# Side-chain changes in a nanobody against a staphylococcal DUF771 protein

The target is a DUF771 domain-containing protein from Staphylococcus, and the sequence used here may be just one domain of it.

Target: MTTETWWDMETLKQETKESRPWIMANMIKNEKVWKEIEPFSHKPKHNNDEYRFVGPHMQQYLIDNFKFLKEG

The site combines a mainly helical face, including target R20, P21, M24, K29 and W34, with a loop running from K43 to Y51. The binder is a 116-residue nanobody, numbered sequentially along its chain rather than by an antibody scheme.

Starting design: QVQLVESGGGLVQPGGRLRLSCAASGFTIESADMQWYRQSPGTERELVAAIYEGDGDTDYGDSVKGRFTISRDNAKTTVYLEMNSLKPEDTATYYCSADIGFDKYWGRGTQVTVSS

Modelled complex:
């Protein structure tokens, strides 16, 4: 059993234990954070598209930045 | 120039319904996170509903889930809040907001009063 290569928004919610409003405010719409995760992220372009993240890279980012993200 | 103009507020009896509109100009609403917030005197603004850029997914505050619906009409550049089963605790000034890139914008608000 391996870590999923592609995460969606539901996976990111589970891994951070935060809501989508929190993720939007603190990760997607936070310029400093977005610049760091953008290389392994996909923003949806229309209703049939979804957020996607490269799982191993996002997991490492969360590990390395836990204190900053949770404490603000 | 970004503008958000709310309308549709008013006085309504408990159990009633209202539809709020937020007319947006100066940006593409499907490329922004759009929200409704509300505030009663002496309290902080609280998130009521959000509709997200791109995918159009939605979220709601716990106290309104199942009663309120956020939607958008991209052709009319308008965001709506349909409010059903209104309660006195829903009385507040309702604000439309937009997150465009990394900037946040607010409308002036529209008053909703739920009273018998």
């Amino acid at each position: 059993m391996t870590t999923e290569t592609w995460w969606d928004m539901e996976t990111l919610k589970q891994e951070t234990k935060e809501s989508r409003p929190w993720i939007m405010a603190n990760m997607i719409k936070n310029e400093k954070v977005w610049k760091e995760i953008e290389p392994f992220s996909h923003k949806p372009k229309h209703n049939n598209d979804e957020y996607r993240f490269v799982g191993p890279h996002m997991q490492q980012y969360l590990i390395d930045n836990f204190k900053f993200l949770k404490e603000g | 120039q970004v503008q958000l103009v709310e309308s549709g507020g008013g006085l309504v009896q408990p159990g009633g319904r209202l539809r709020l509109s937020c007319a947006a100009s100066g940006f593409t609403i499907e490329s922004a996170d759009m929200q409704w917030y509300r505030q009663s005197p002496g309290t902080e603004r609280e998130l009521v509903a959000a509709i997200y850029e791109g995918d159009g997914d939605t979220d709601y505050g716990d106290s309104v889930k199942g009663r309120f619906t956020i939607s958008r009409d991209n052709a009319k550049t308008t965001v709506y809040l349909e409010m059903n089963s209104l309660k006195p605790e829903d009385t507040a000034t309702y604000y439309c907001s937009a997150d465009i890139g990394f900037d946040k914008y607010w409308g002036r608000g529209t008053q909703v009063t739920v009273s018998s």

All structures here are generated by a model, and every effect on binding is predicted from them, not measured.

At the start, the binder's CDR2 supplies most of the contacts, including salt bridges from E53 to target K29 and K43, and from D55 and D57 to target R20. CDR1 and CDR3 meet the target around K29, and framework L47 rests against target P21. Each candidate alters one binder residue and is compared with the working design, the best found so far.

## G101S

With G101S in place, the binder is predicted to hold the target about as before. Position 101, in CDR3, only grazes target K29, whether it is glycine or serine. The added hydroxyl finds no partner, and glycine stays.

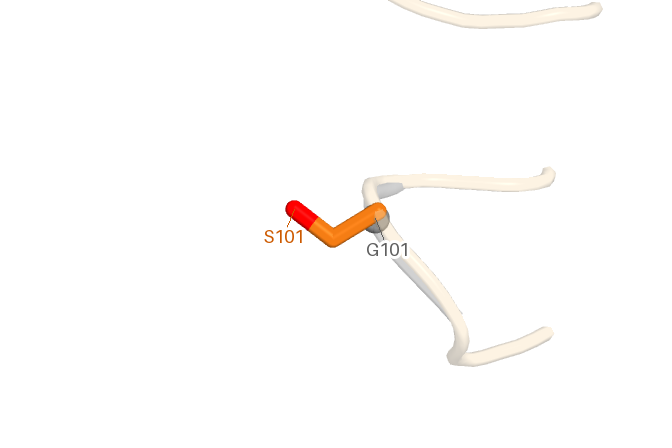
G101S, with the old side chain gray and the new one orange; target residues are blue in the close-ups, but none is near enough to be drawn here. In every panel, a dashed line is a polar contact in that particular model; the description keeps to bonds found in a majority of the models.

## F102L

For F102L, predicted binding is lower. The CDR3 phenylalanine lies against target K29, N30, E31 and W34. Leucine is also hydrophobic but lacks the broad, flat ring, which may be what this patch needs. The variant cannot be placed reliably on the target, so its contacts are unknown. It is dropped.

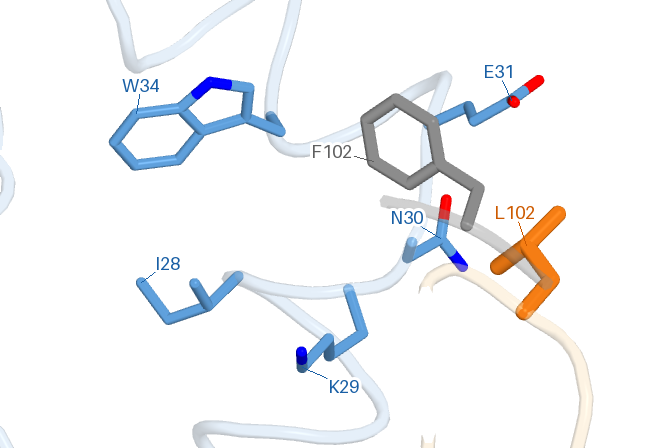
F102L beside target I28, K29, N30, E31 and W34.

## F102S

Here F102S lowers computed binding. Serine is small and polar, and probably cannot cover the surface that the ring spans from target K29 to W34. Again the model gives no dependable arrangement of the complex, and F102 is kept.

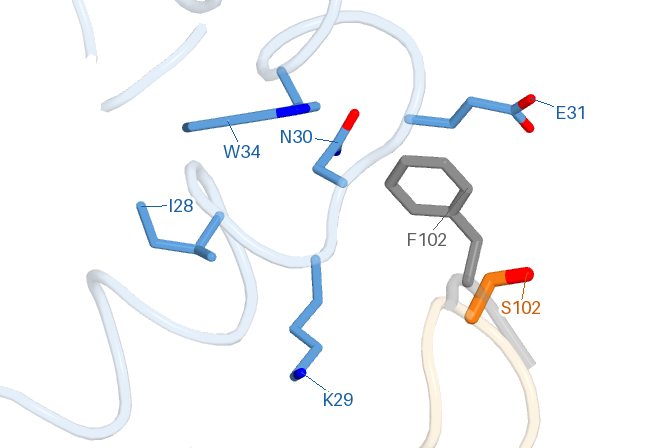
F102S with target I28 through E31 and W34.

## G101E

The change G101E leaves the modelled hold neither tighter nor looser. A glutamate near target K29 might seem ready to form a salt bridge, but it only brushes the lysine, as glycine does. Nearby opposite charges do not necessarily pair. The working design is unchanged.

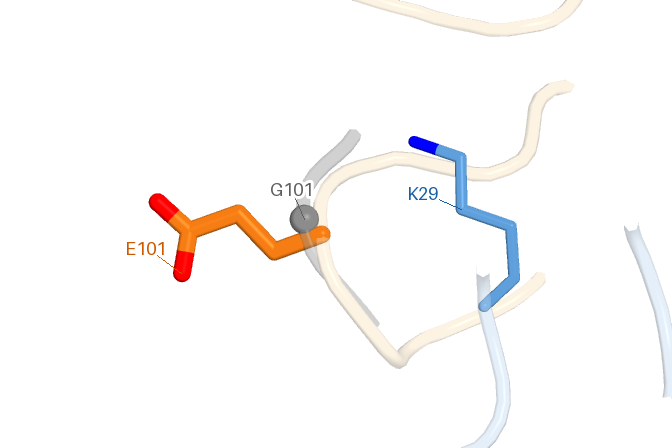
G101E next to target K29.

## Y52L

Y52L sends predicted binding far below that of the working design. This CDR2 tyrosine sits against target R20 and M24, and aromatic rings are good partners for both arginine and methionine. Leucine presumably cannot replace that packing, though its variant has no trustworthy placement to inspect. Tyrosine stays.

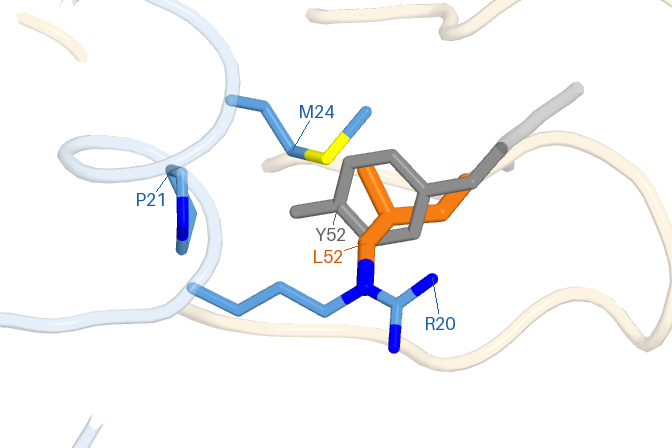
Y52L with target R20, P21 and M24.

## G56T

The G56T variant is expected to bind much as the working design does. Glycine 56 in CDR2 has only a glancing contact with target N47, and threonine makes no consistent contact at all. Binder E53 also loses its hydrogen bond to target Y51, at no evident net cost. The change is not taken up.

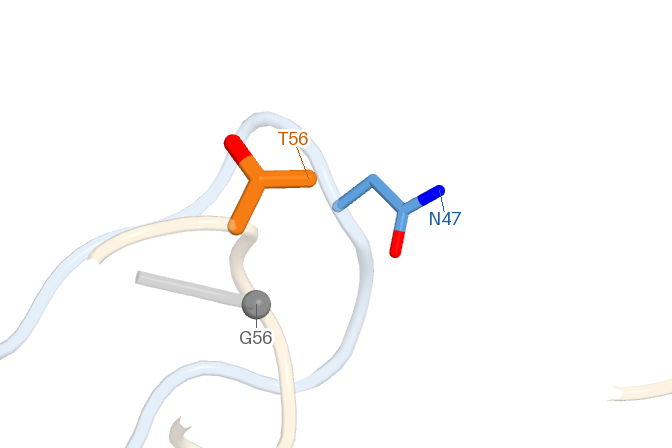
G56T near target N47.

## G54F

For G54F, computed binding is higher. Glycine 54 in CDR2 makes a backbone-to-backbone hydrogen bond with target N47. Phenylalanine instead lays its ring along target P44, K45 and H46. Proline, the hydrocarbon stem of lysine and the histidine ring all offer packing surface, and covering it appears to be worth more than the hydrogen bond. G54F enters the working design.

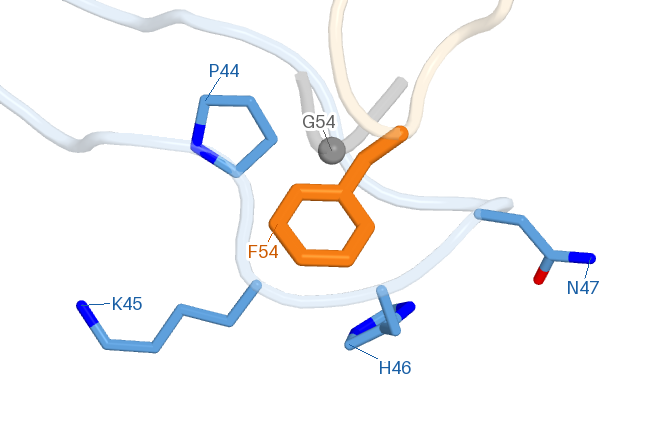
G54F alongside target P44, K45, H46 and N47.

## D33I

Here D33I lowers predicted binding. In the working design, this CDR1 aspartate only skims target M24 and K29, while isoleucine presses against both. Binder E53 gains packing with target Y51, and G101 a backbone hydrogen bond to target K29, although binder D99 loses its packing with that lysine.

The added contacts do not explain the decline. Removing a negative charge near K29 is one possible cause, and aspartate is retained.

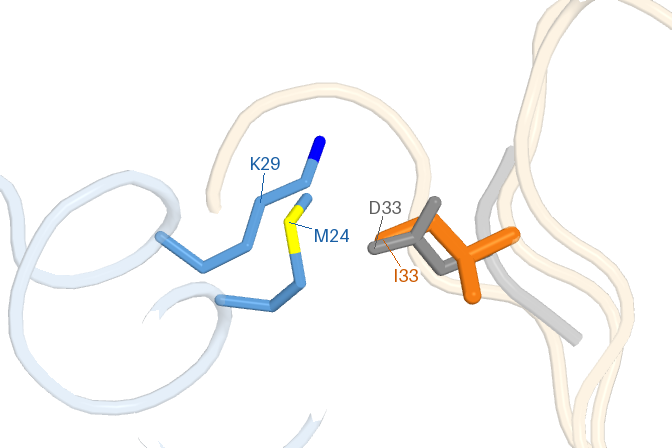
D33I with target M24 and K29.

## F102N

The change F102N loosens the modelled hold on the target. Asparagine keeps no stable contact where phenylalanine covers target K29, N30, E31 and W34. The charges around K29 rearrange, with binder D33 and D99 gaining salt bridges to it and E53 losing one. These new pairs apparently cannot make up for the missing ring, so F102 stays.

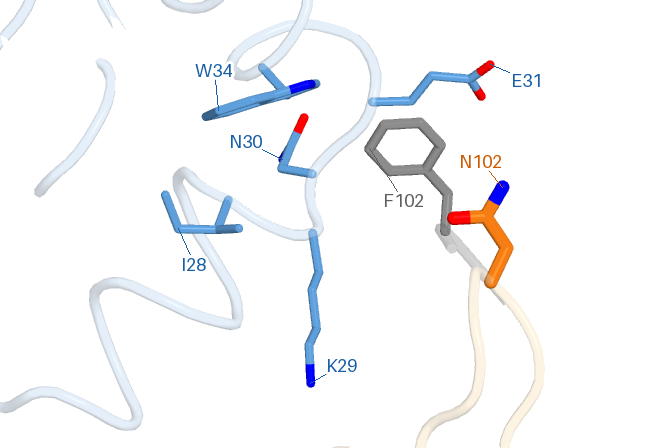
F102N beside target I28 through E31 and W34.

## G101D

G101D leaves predicted binding level with the working design. Aspartate, like serine and glutamate before it, has only marginal contact with target K29. A side chain at this position seems to contribute little, and glycine remains.

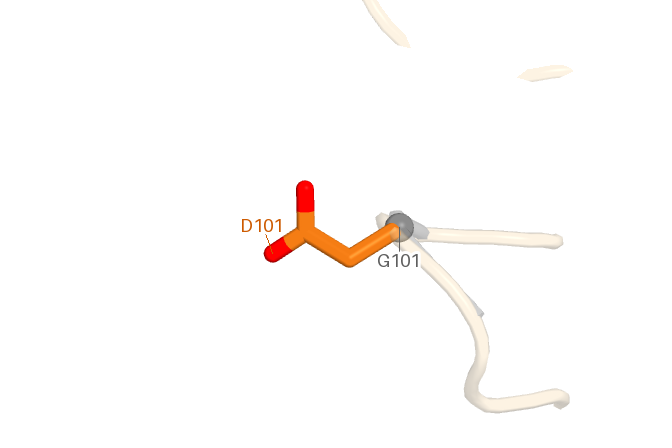
G101D, with no target residue near enough to appear.

## F54Y

With F54Y, the binder is expected to hold the target about as tightly as before. Tyrosine covers the same target residues as phenylalanine: P44, K45 and H46. This suggests that the shared ring does the work and the hydroxyl is merely tolerated. The working design keeps F54.

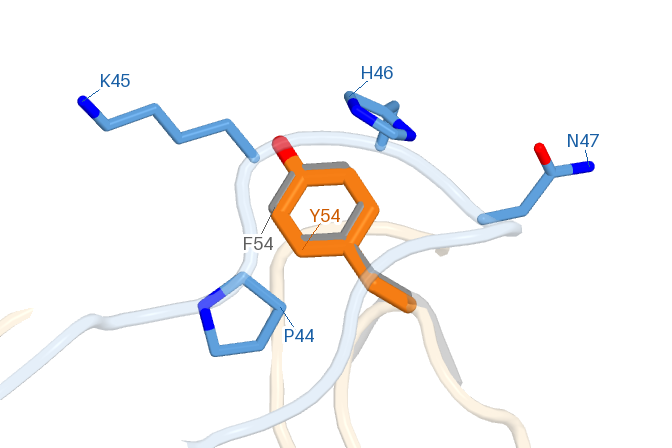
F54Y along target P44, K45, H46 and N47.

## D55R

For D55R, predicted binding is higher. Aspartate 55 in CDR2 forms a salt bridge with target R20. Arginine reverses the charge and changes partners, lying against target E50 and forming a salt bridge with it. Meanwhile, binder E53 loses its salt bridge to target K29.

The gain plausibly comes from a long, positive side chain reaching an acidic part of the target loop, while binder D57 remains to pair with R20. D55R joins G54F in the working design.

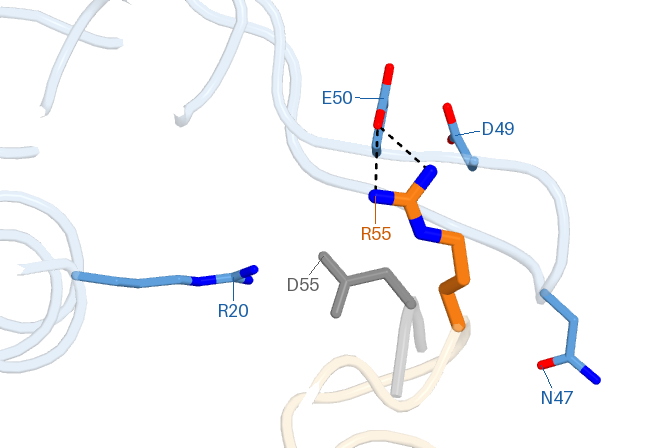
D55R among target R20, N47, D49 and E50.

## D99S

Here D99S keeps computed binding steady. The CDR3 aspartate rests against target K29, and the smaller serine hardly reaches it. Neither that packing nor the charge appears essential, but nothing is gained, so D99 stays.

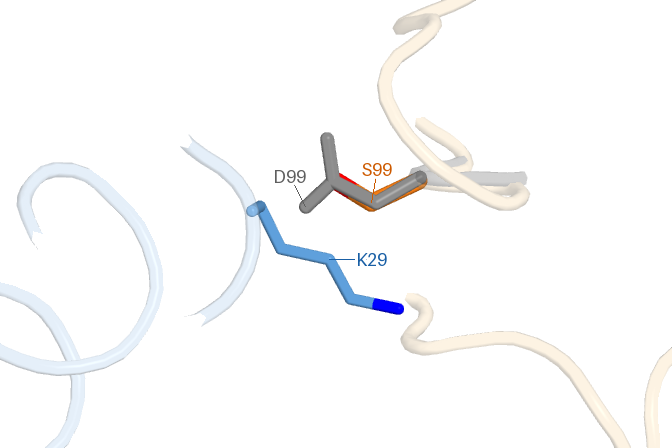
D99S next to target K29.

## D59Y

The change D59Y tightens the predicted hold. Both aspartate and tyrosine at this CDR2 position contact target P21, but an aromatic face is a more natural partner for a proline ring than a carboxylate is. Elsewhere, binder G101 gains a backbone hydrogen bond to target K29, and D99 loses its packing there.

The same shift around K29 accompanies D33I, which fares worse, so better packing against P21 is the likelier explanation. D59Y is carried forward with G54F and D55R.

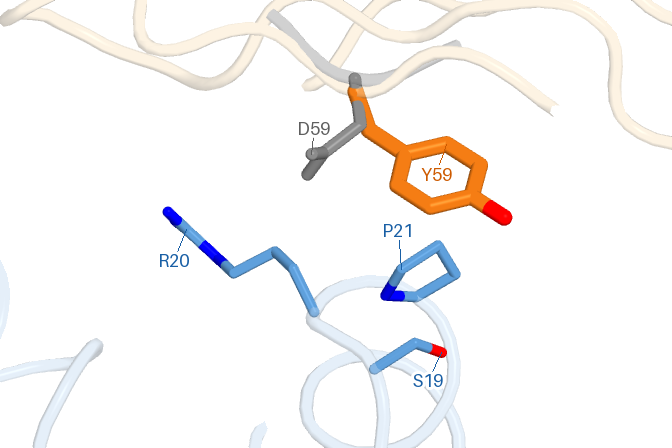
D59Y with target S19, R20 and P21.

## E53D

E53D puts modelled binding far below that of the working design. Glutamate 53 in CDR2 now lies against target P44 and hydrogen-bonds to target Y51. Aspartate keeps the charge but is one carbon shorter. It forms a salt bridge with target R20 instead, and the binder sits differently on the target. Glutamate's reach seems to help set the binding orientation, and E53 is kept.

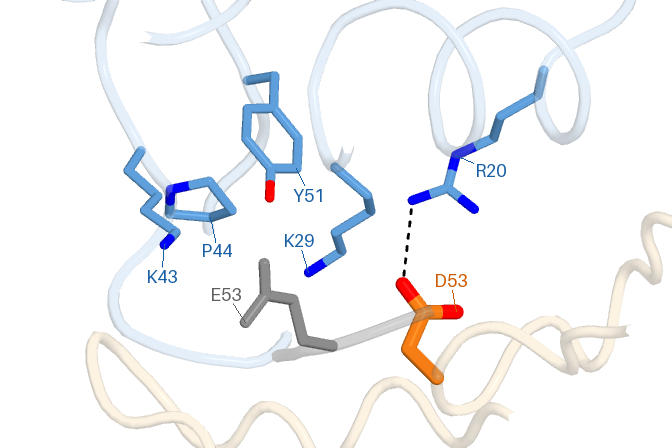
E53D with target R20, K29, K43, P44 and Y51.

## F54G

Once F54G restores the original glycine, the binder is predicted to bind much more loosely. The packing along target P44, K45 and H46 disappears, and glycine makes no lasting contact, not even its earlier hydrogen bond to target N47. Binder D33 also loses a salt bridge with target K29, and E53 its packing with P44. The ring may therefore support contacts beyond its own, and it stays.

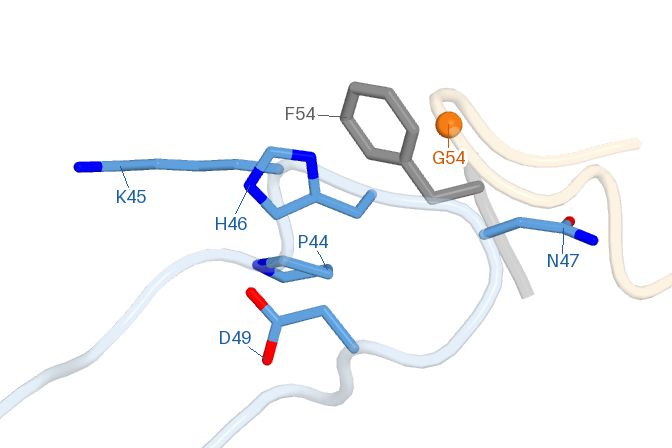
F54G alongside target P44 through N47 and D49.

## F102H

For F102H, computed binding is far lower. Histidine is aromatic, but smaller and more polar than phenylalanine, and is probably a poor cover for target K29, N30, E31 and W34. No reliable placement emerges to confirm this. Together with the leucine result, it suggests that neither a ring nor hydrophobicity is enough alone. The change is discarded.

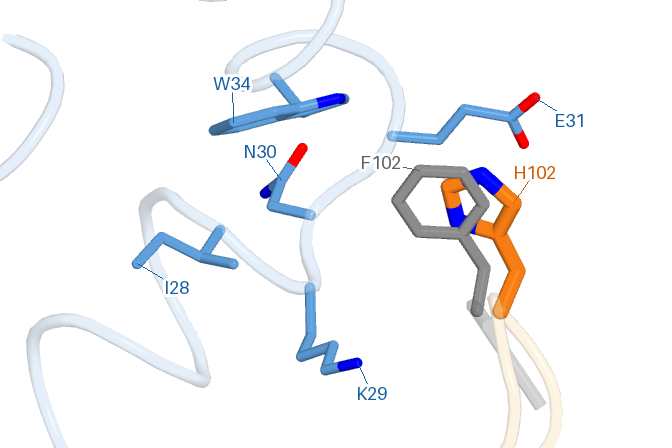
F102H laid onto the working design's pose, with target I28 through E31 and W34.

## F102A

Here F102A lowers predicted binding sharply. Alanine leaves only a methyl group where the ring meets target K29, N30, E31 and W34, presumably forfeiting most of that packing. The model cannot settle on how this variant sits, and F102 is retained.

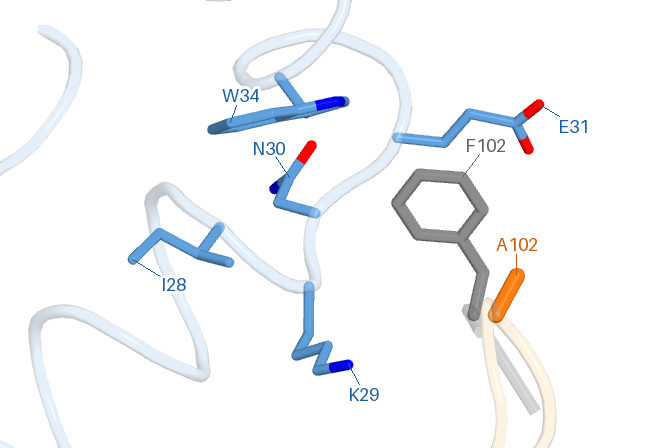
F102A superimposed on the working design's pose, beside target I28 through E31 and W34.

## The final design

The best design overall is G54F + D55R + D59Y, with all three changes in CDR2. It is predicted to bind far better than the starting design, and its interface is modelled with confidence.

Final design: QVQLVESGGGLVQPGGRLRLSCAASGFTIESADMQWYRQSPGTERELVAAIYEFRGDTYYGDSVKGRFTISRDNAKTTVYLEMNSLKPEDTATYYCSADIGFDKYWGRGTQVTVSS

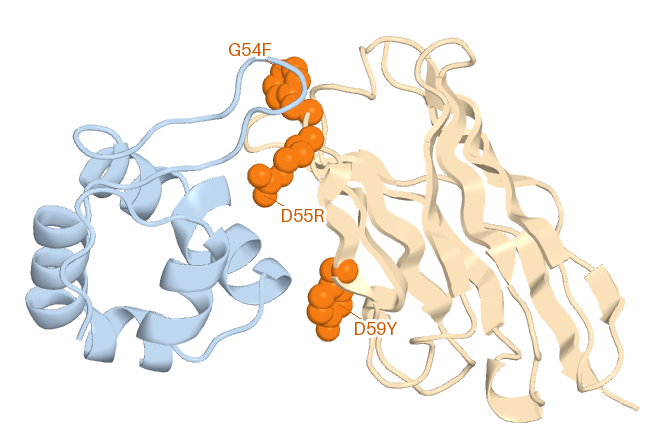
The whole final complex, with the target pale blue, the binder pale orange and the side chains that differ from the start as orange spheres.

## What this target wants from a binder

The predictions favor aromatic side chains at four binder positions. F102 covers target K29, N30, E31 and W34, and every replacement tried, whether aliphatic, polar, small or histidine, fares worse. Y52 meets target R20 and M24, where leucine is a poor substitute. Position 54 takes phenylalanine or tyrosine against target P44, K45 and H46. Tyrosine at 59 is preferred to aspartate against target P21.

Among charged residues, the predictions favor glutamate at binder position 53, long enough to reach target P44 and Y51, and arginine at 55, against target E50. They also favor aspartate over isoleucine at 33, where the final design has a salt bridge to target K29. Binder D57 pairs with target R20 but lies close to the like-charged E50; no candidate tests it.

The changes tried at binder positions 56, 99 and 101 make little predicted difference, and extra acids at 101 do not capture target K29. The predictions argue against shrinking the aromatic residues, shortening E53, or assuming that more contacts must mean a better design.